A nanobody against an EthD family reductase

The target is an EthD family reductase from Actinomycetes: MTVKLMVLYTQPVDGDAFDEHYLGVHAPLVEAVPGLQRWESARVSGAADGGESTFHRVAELYFTDMESLEAALGSDEGRATGRDYRQIAPPGSRMFIAALDE

The starting nanobody, numbered sequentially rather than by an antibody scheme, is: AVQLQASGGGFVQPGGSLRLSCAASGFSISNYAMGWFRQAPGKEREFVSSITSGGAYTNYADSVKGRFTISRDNSKNTVYLQMNSLRAEDTATYYCAKLVIDPYAGNYDYWGQGTQVTVSS

Here is the predicted structure of the unmutated complex.
Amino acid sequence: MTVKLMVLYTQPVDGDAFDEHYLGVHAPLVEAVPGLQRWESARVSGAADGGESTFHRVAELYFTDMESLEAALGSDEGRATGRDYRQIAPPGSRMFIAALDE
Amino acid sequence: AVQLQASGGGFVQPGGSLRLSCAASGFSISNYAMGWFRQAPGKEREFVSSITSGGAYTNYADSVKGRFTISRDNSKNTVYLQMNSLRAEDTATYYCAKLVIDPYAGNYDYWGQGTQVTVSS
């Protein structure tokens, strides 16, 4: 694994409704993305300091290299995933690309 | 100051060929996926083709597969679109773009005036 796409979703108005759509609609779109080696998503249960978290959900998508990530996001399936992201991601949600330490 | 300048358009008869060029300035294309889009009058801009930062992968809209070939020369900071077997429905203004992965970053696809391709008898 040499790169991952990290997606941080901020708090939505209704976290349970967000997760229902995410697991029922968004996750199947992610799973169809070509070249995806593995992925994980998790609902944030809280901040480490015991307070409320800025973020509701974290996803991490793993690809062999930067070019396979680029090709995946440029595919029909990747563009469909991106369209759904734009519909559901609350303001302040972010994406990051990270290179894994080997 | 990111700039992308498309050129090489013109008039061509159906079945003809054209090669478009996109010269980039203000950034190195070697770090980015690049793409071609087109817009006919009264229509939304549509995806034509893309190529990954190192050139290992390409994508094409179904309407152009087998007829168009995207390529890049990172040493010239330039992307190309070879268009063969042109049809009337390929008539449009063609734009190149730097592709942005984060859709919340707004519209980071920068393109200049584009280049006109007209396919007519």
């Amino acid at each position: 694994m040499t790169v991952k796409l990290m997606v941080l979703y901020t708090q939505p108005v209704d976290g349970d409704a967000f997760d229902e759509h995410y697991l029922g609609v968004h996750a199947p779109l992610v799973e169809a993305v070509p070249g995806l080696q593995r992925w994980e998503s998790a609902r944030v249960s809280g901040a480490a300091d015991g307070g409320e978290s800025t973020f509701h959900r974290v996803a991490e998508l793993y690809f062999t290299d930067m070019e396979s990530l680029e090709a995946a996001l440029g595919s029909d399936e990747g563009r469909a995933t991106g369209r759904d992201y734009r519909q559901i991601a609350p303001p302040g949600s972010r994406m990051f690309i990270a290179a894994l330490d080997e | 100051a990111v700039q992308l300048q498309a050129s090489g358009g013109g008039f061509v008869q159906p079945g003809g060929s054209l090669r478009l060029s996109c010269a980039a300035s203000g950034f190195s294309i070697s770090n980015y996926a690049m793409g071609w889009f087109r817009q006919a009058p009264g229509k939304e801009r549509e995806f034509v083709s893309s190529i990954t930062s190192g050139g290992a992968y390409t994508n094409y809209a179904d309407s152009v597969k087998g007829r168009f070939t995207i390529s890049r020369d990172n040493s010239k900071n330039t992307v190309y679109l070879q268009m063969n077997s042109l049809r009337a429905e390929d008539t449009a203004t063609y734009y190149c773009a730097k592709l942005v992965i984060d859709p919340y970053a707004g519209n980071y696809d920068y393109w200049g005036q584009g280049t006109q391709v007209t396919v007519s008898s």

Every structure and every change in binding described here comes from computation, not measurement.

The first candidate, T52R, is expected to weaken binding greatly. In the binder's CDR2, T52 hydrogen-bonds to target E67 and sits against E67, E70 and A71. With arginine, no reliable binding arrangement emerges. The site probably lacks room for so long a side chain, however suitable its charge. The starting design remains the baseline.

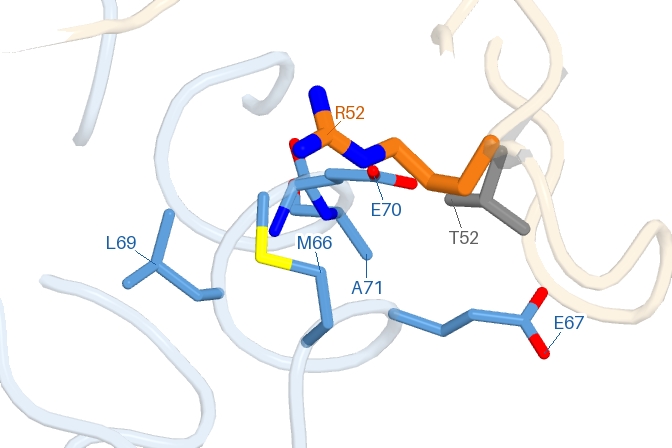
T52R is overlaid on the earlier pose near target E67, E70 and A71, with the old side chain gray, the new one orange and target residues blue. Each close-up shows one of several predicted models, with close polar atoms joined by dashes; only those that persist from model to model count as bonds in the text.

Taken together, A56L/I101M pushes predicted binding sharply downward. The backbone of A56 in CDR2 originally bonds to target E67, while I101 in CDR3 meets the hydrophobic target residues L73 and I97. The candidate cannot be placed with confidence, and the loss cannot be assigned to either replacement. Both are dropped.

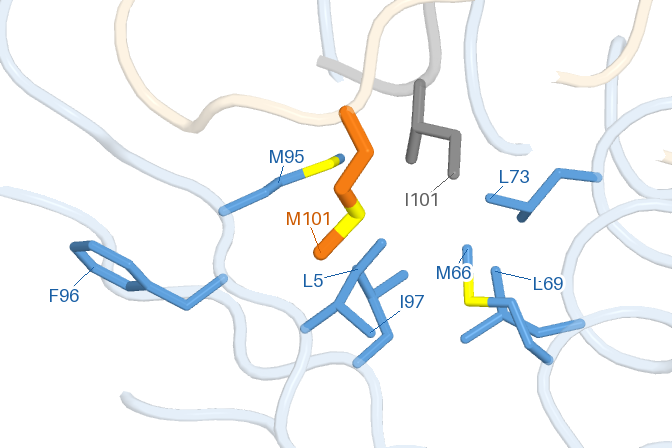
I101M is overlaid on the earlier pose near target L73, M95 and I97.

Given G54D/Y104R, modelled binding drops steeply. In the baseline, the binder's G54 backbone bonds to target E67, and Y104 in CDR3 rests on target A89 and bonds to its backbone. Aspartate might repel E67, but the candidate's position is too uncertain to show a cause. Neither replacement is kept.

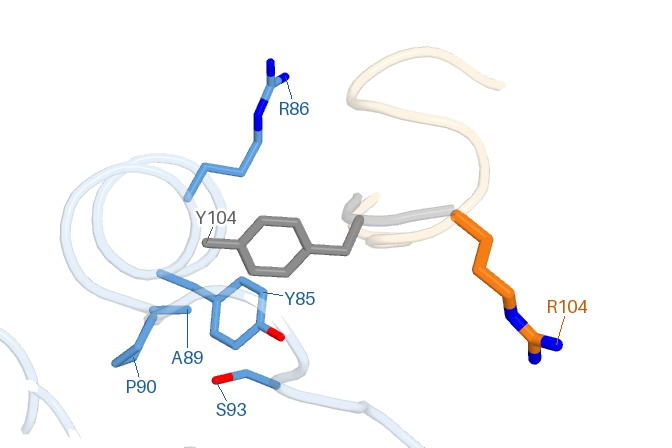
Y104R is shown with target Y85, R86 and A89.

The G54Y candidate's predicted grip is far looser than before. Tyrosine retains the backbone bond to target E67 and adds side-chain contact with it, but the neighboring binder residue G55 loses its own bond to E67. Glycine may permit a turn that larger residues distort, and it stays.

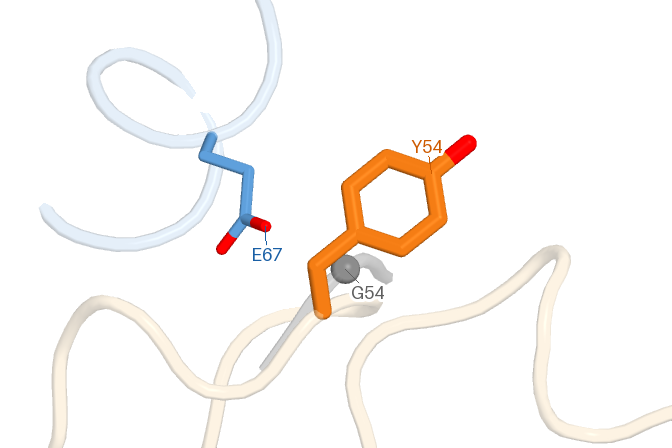
G54Y is shown beside target E67.

With N31M/T52H, binding falls greatly, according to the model. N31 in CDR1 only grazes target E70, whereas binder T52 fits closely against E67, E70 and A71. No dependable complex emerges. Crowding at position 52 would agree with the arginine result, although the pairing prevents a firm attribution. The baseline stands.

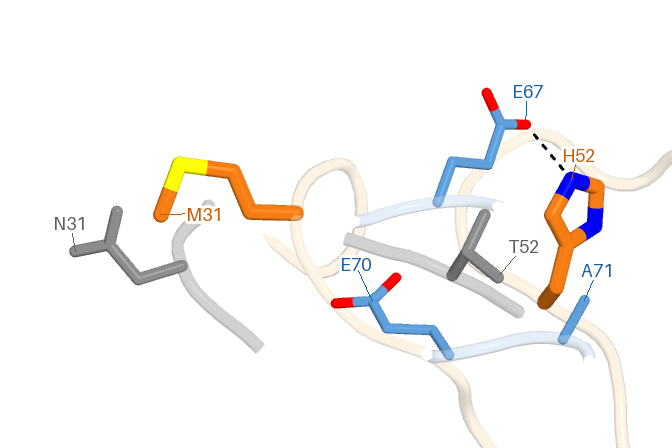
N31M/T52H is shown with target E67, E70 and A71.

The expectation for S53R is stronger binding. Serine in CDR2 hydrogen-bonds to target E70 through both backbone and side chain. Arginine keeps the backbone bond, forms a salt bridge with E70 and lies along target M66, E67 and E70, so its length and charge appear to suit this acidic helix.

CDR3 contacts also shift. Binder P103 leaves target Y85 and gains a backbone-to-backbone bond with M95, binder Y104 meets target R94, and the binder's N107 backbone bonds to target R86. This candidate becomes the baseline.

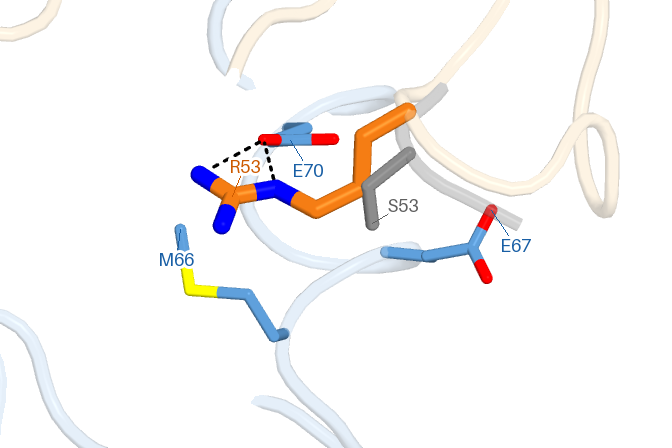
S53R is shown with target M66, E67 and E70.

In essence, Y104Q drives computed binding far downward. The binder's tyrosine lies against target R94 and makes a backbone bond to Y85, while glutamine merely brushes target Y85, G92 and S93. The recently gained backbone bonds of binder P103 and N107 also vanish, suggesting that the ring helps position CDR3. Tyrosine is retained.

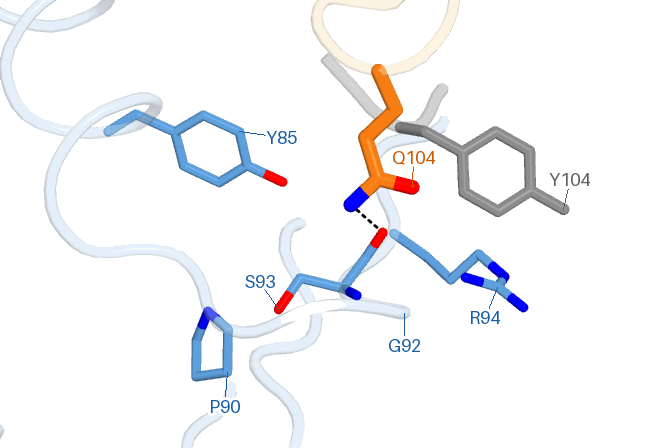
Y104Q is shown with target Y85, G92, S93 and R94.

Predicted binding, given Y32F/A33S in CDR1, drops a long way. Position 32 loses its faint contact with target E70, and position 33 exchanges packing on E70 for a hydrogen bond. Binder A56 also ceases to rest on target E67. The new bond apparently does not repay these losses, though the individual effects are unresolved. The pair is discarded.

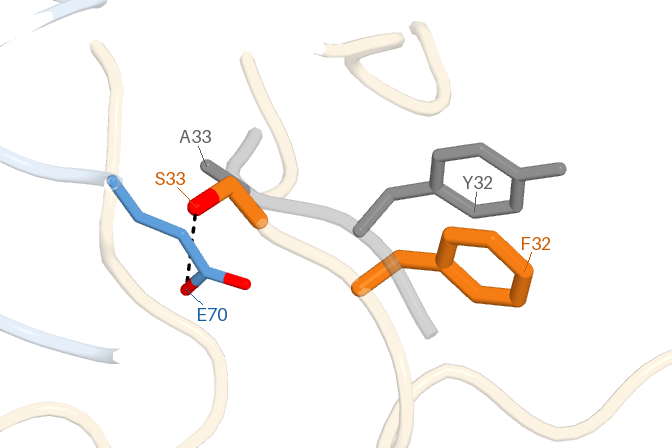
Y32F/A33S is shown beside target E70.

The S50P candidate has a much looser modelled hold. Proline in CDR2 presses on target G74, which serine scarcely reaches, and binder N59 gains a bond to target D76. However, binder R53 and Y57 lose packing on target E67, Y57 also leaves S68, and binder D62 approaches the like-charged D76. Proline may distort the support for CDR2, and it is not kept.

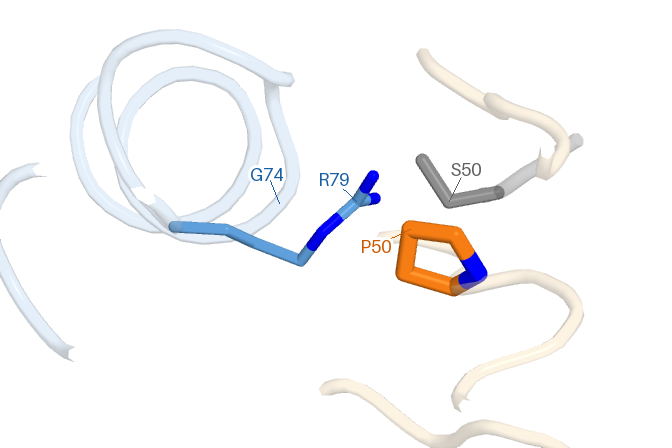
S50P is shown with target G74 and R79.

When T52S/G106Q is tried, binding holds about steady in the model. Serine preserves the hydrogen bond and packing with target E67 but gives up E70 and A71. In CDR3, glutamine loses glycine's marginal contacts with target Y85 and M95, amid mixed changes elsewhere. A small hydroxyl-bearing residue seems sufficient at position 52, but the baseline is unchanged.

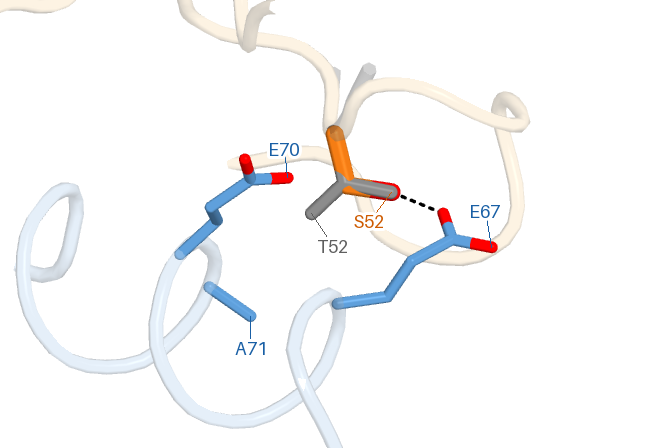
T52S is shown with target E67, E70 and A71.

P103E is predicted to strengthen binding. Proline in CDR3 offers a backbone-to-backbone bond with target M95. Glutamate preserves it while lying against target R94 and forming a salt bridge there. Complementing the positive charge on this strand plausibly explains the gain, and P103E joins S53R in the baseline.

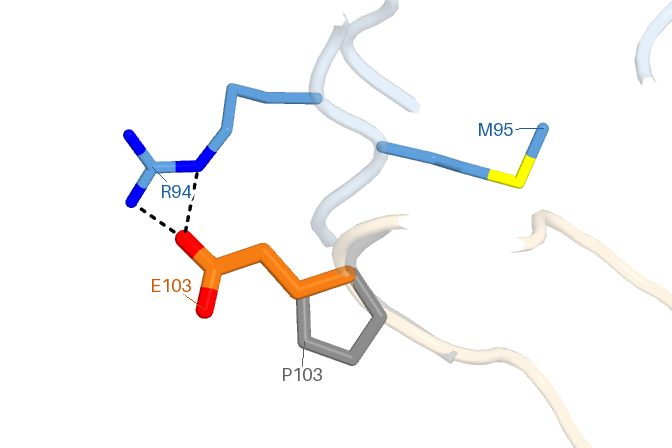
P103E is shown with target R94 and M95.

Overall, A105E/N107W moves expected binding upward. In CDR3, N107 touches target L73, bonds to the G78 backbone and uses its own backbone to bond to R86. Tryptophan keeps all of these, adds a bond to the L73 backbone and spreads across target L5, G78, T81, G82 and M95.

Binder position 105 only skims target Y85 and R86 before and after, and binder E103 loses its packing on R94. Burial of the large ring is a plausible source of the gain, but neither replacement is tested alone. Both enter the baseline.

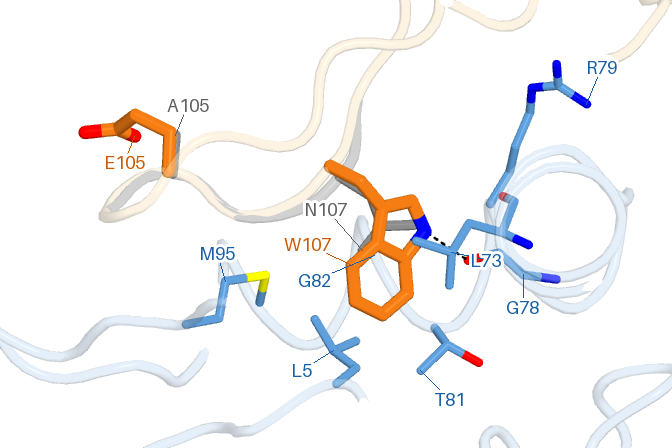
A105E/N107W is shown with target L5, L73, G78, T81, G82 and M95.

With R53G/L99V, computed binding drops heavily. Glycine keeps the backbone bond to target E70 but forfeits arginine's salt bridge and its contacts along the helix. In CDR3, valine loses leucine's contact with E70, and binder A33 no longer packs there either. Both replacements may contribute by uncovering this glutamate, and neither is carried forward.

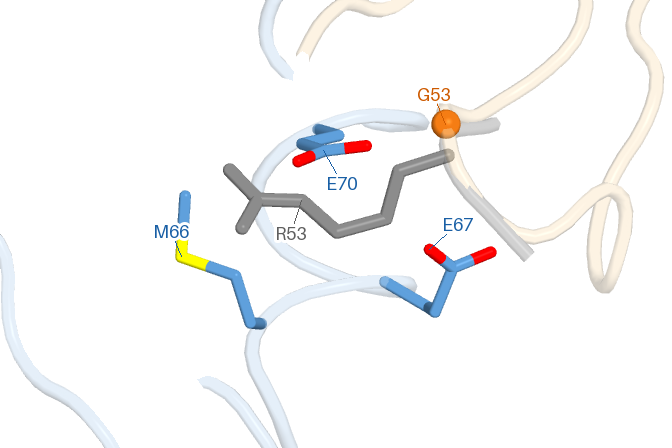
R53G is shown with target M66, E67 and E70.

The A33E candidate's predicted grip is about as tight as before. Like alanine, glutamate in CDR1 touches target E70 and bonds to it through the backbone. It adds a bond to the target's A71 backbone, but brings negative charge near E70, and binder L99 loses contact there. These effects may cancel. Alanine stays.

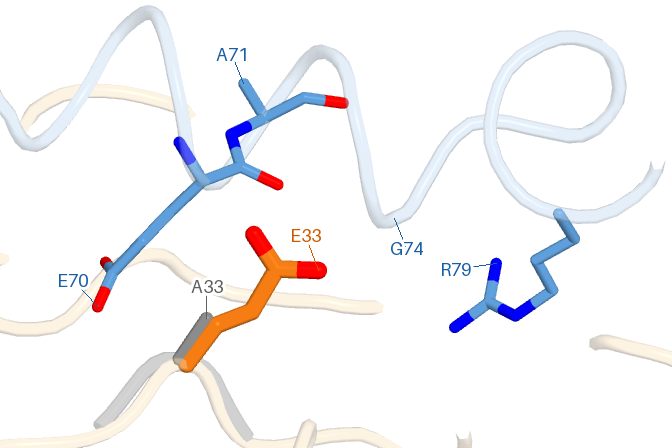
A33E is shown with target E70, A71, G74 and R79.

On trying W107Y, modelled binding stays roughly level. Tyrosine still covers target L73, G78, G82 and M95, and bonds to the backbones of G78 and G82. Contacts with L5 and T81 and bonds to L73 and R86 disappear, while binder E103 regains packing on target R94. Either hydrogen-bonding aromatic seems to suit the site, and tryptophan remains.

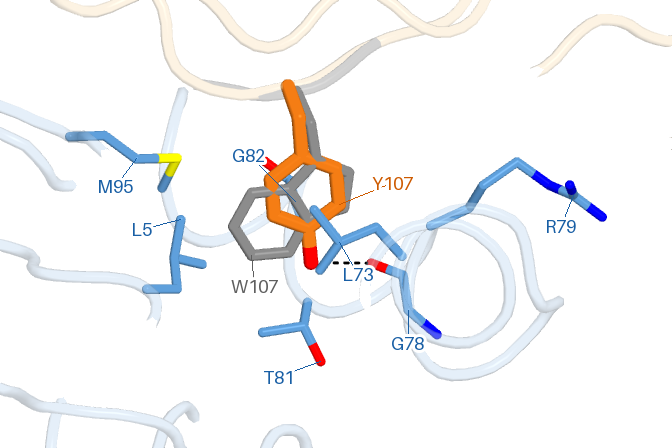
W107Y is shown with target L73, G78, G82 and M95.

Y57L is expected to weaken binding severely. Tyrosine in CDR2 spans target E67, S68 and A71, whereas leucine misses S68. Binder T52 also loses packing on target E70, and binder G55 loses its backbone bond to E67. The broad ring may brace the loop against the helix, and it is retained.

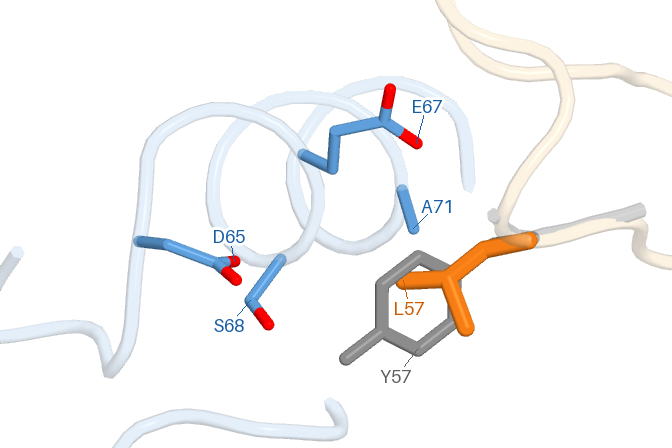
Y57L is shown with target E67, S68 and A71.

On balance, Y108D pushes predicted binding downward. Either residue at this CDR3 position has only glancing contact with target R86, so direct contacts do not explain the result. Elsewhere, binder N59 and I101 gain contacts, but L99 leaves target E70, W107 leaves target T81, and D62 nears the like-charged target D76. The replacement is not adopted.

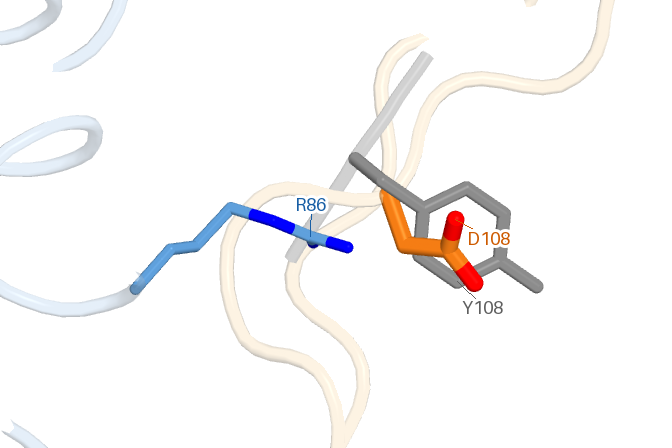
Y108D is shown beside target R86, with the earlier binder overlaid on the new pose.

The best design carries S53R/P103E/A105E/N107W and has a confidently modelled interface, with predicted binding far stronger than at the start: AVQLQASGGGFVQPGGSLRLSCAASGFSISNYAMGWFRQAPGKEREFVSSITRGGAYTNYADSVKGRFTISRDNSKNTVYLQMNSLRAEDTATYYCAKLVIDEYEGWYDYWGQGTQVTVSS

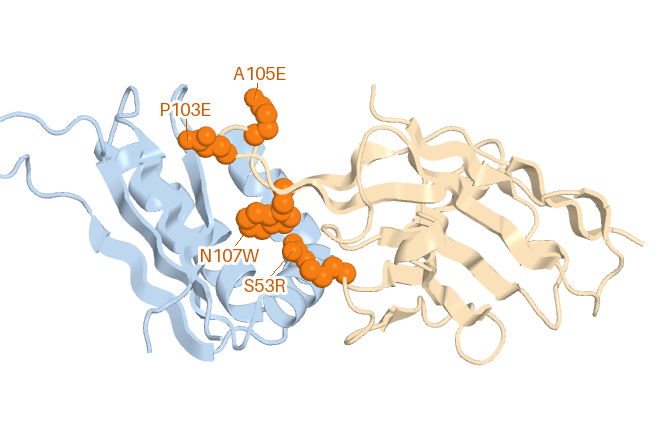
The whole final complex is shown with the target pale blue, the binder pale orange and side chains that differ from the start as orange spheres.

The predictions favor a binder that fits CDR2 closely to the target's acidic helix at E67 and E70. This means a small hydroxyl-bearing residue at binder position 52, arginine at 53, glycine at 54 and tyrosine at 57, with the backbone of residues 54 to 56 bonding to E67. Binder A33 and L99 cover target E70, while framework F37 and F47 rest on target R79.

In CDR3, the predictions favor retaining hydrophobic I101 against target L73 and I97, with glutamate at 103 and tyrosine at 104 beside target R94. Tryptophan or tyrosine at 107 suits the target surface formed by L73, G78, G82 and M95. They disfavor bulk at 52 or 54, proline at 50, aspartate at 108 and loss of the rings at 57 or 104. A new local contact appears to be worth little when it costs neighboring residues their hold on the target.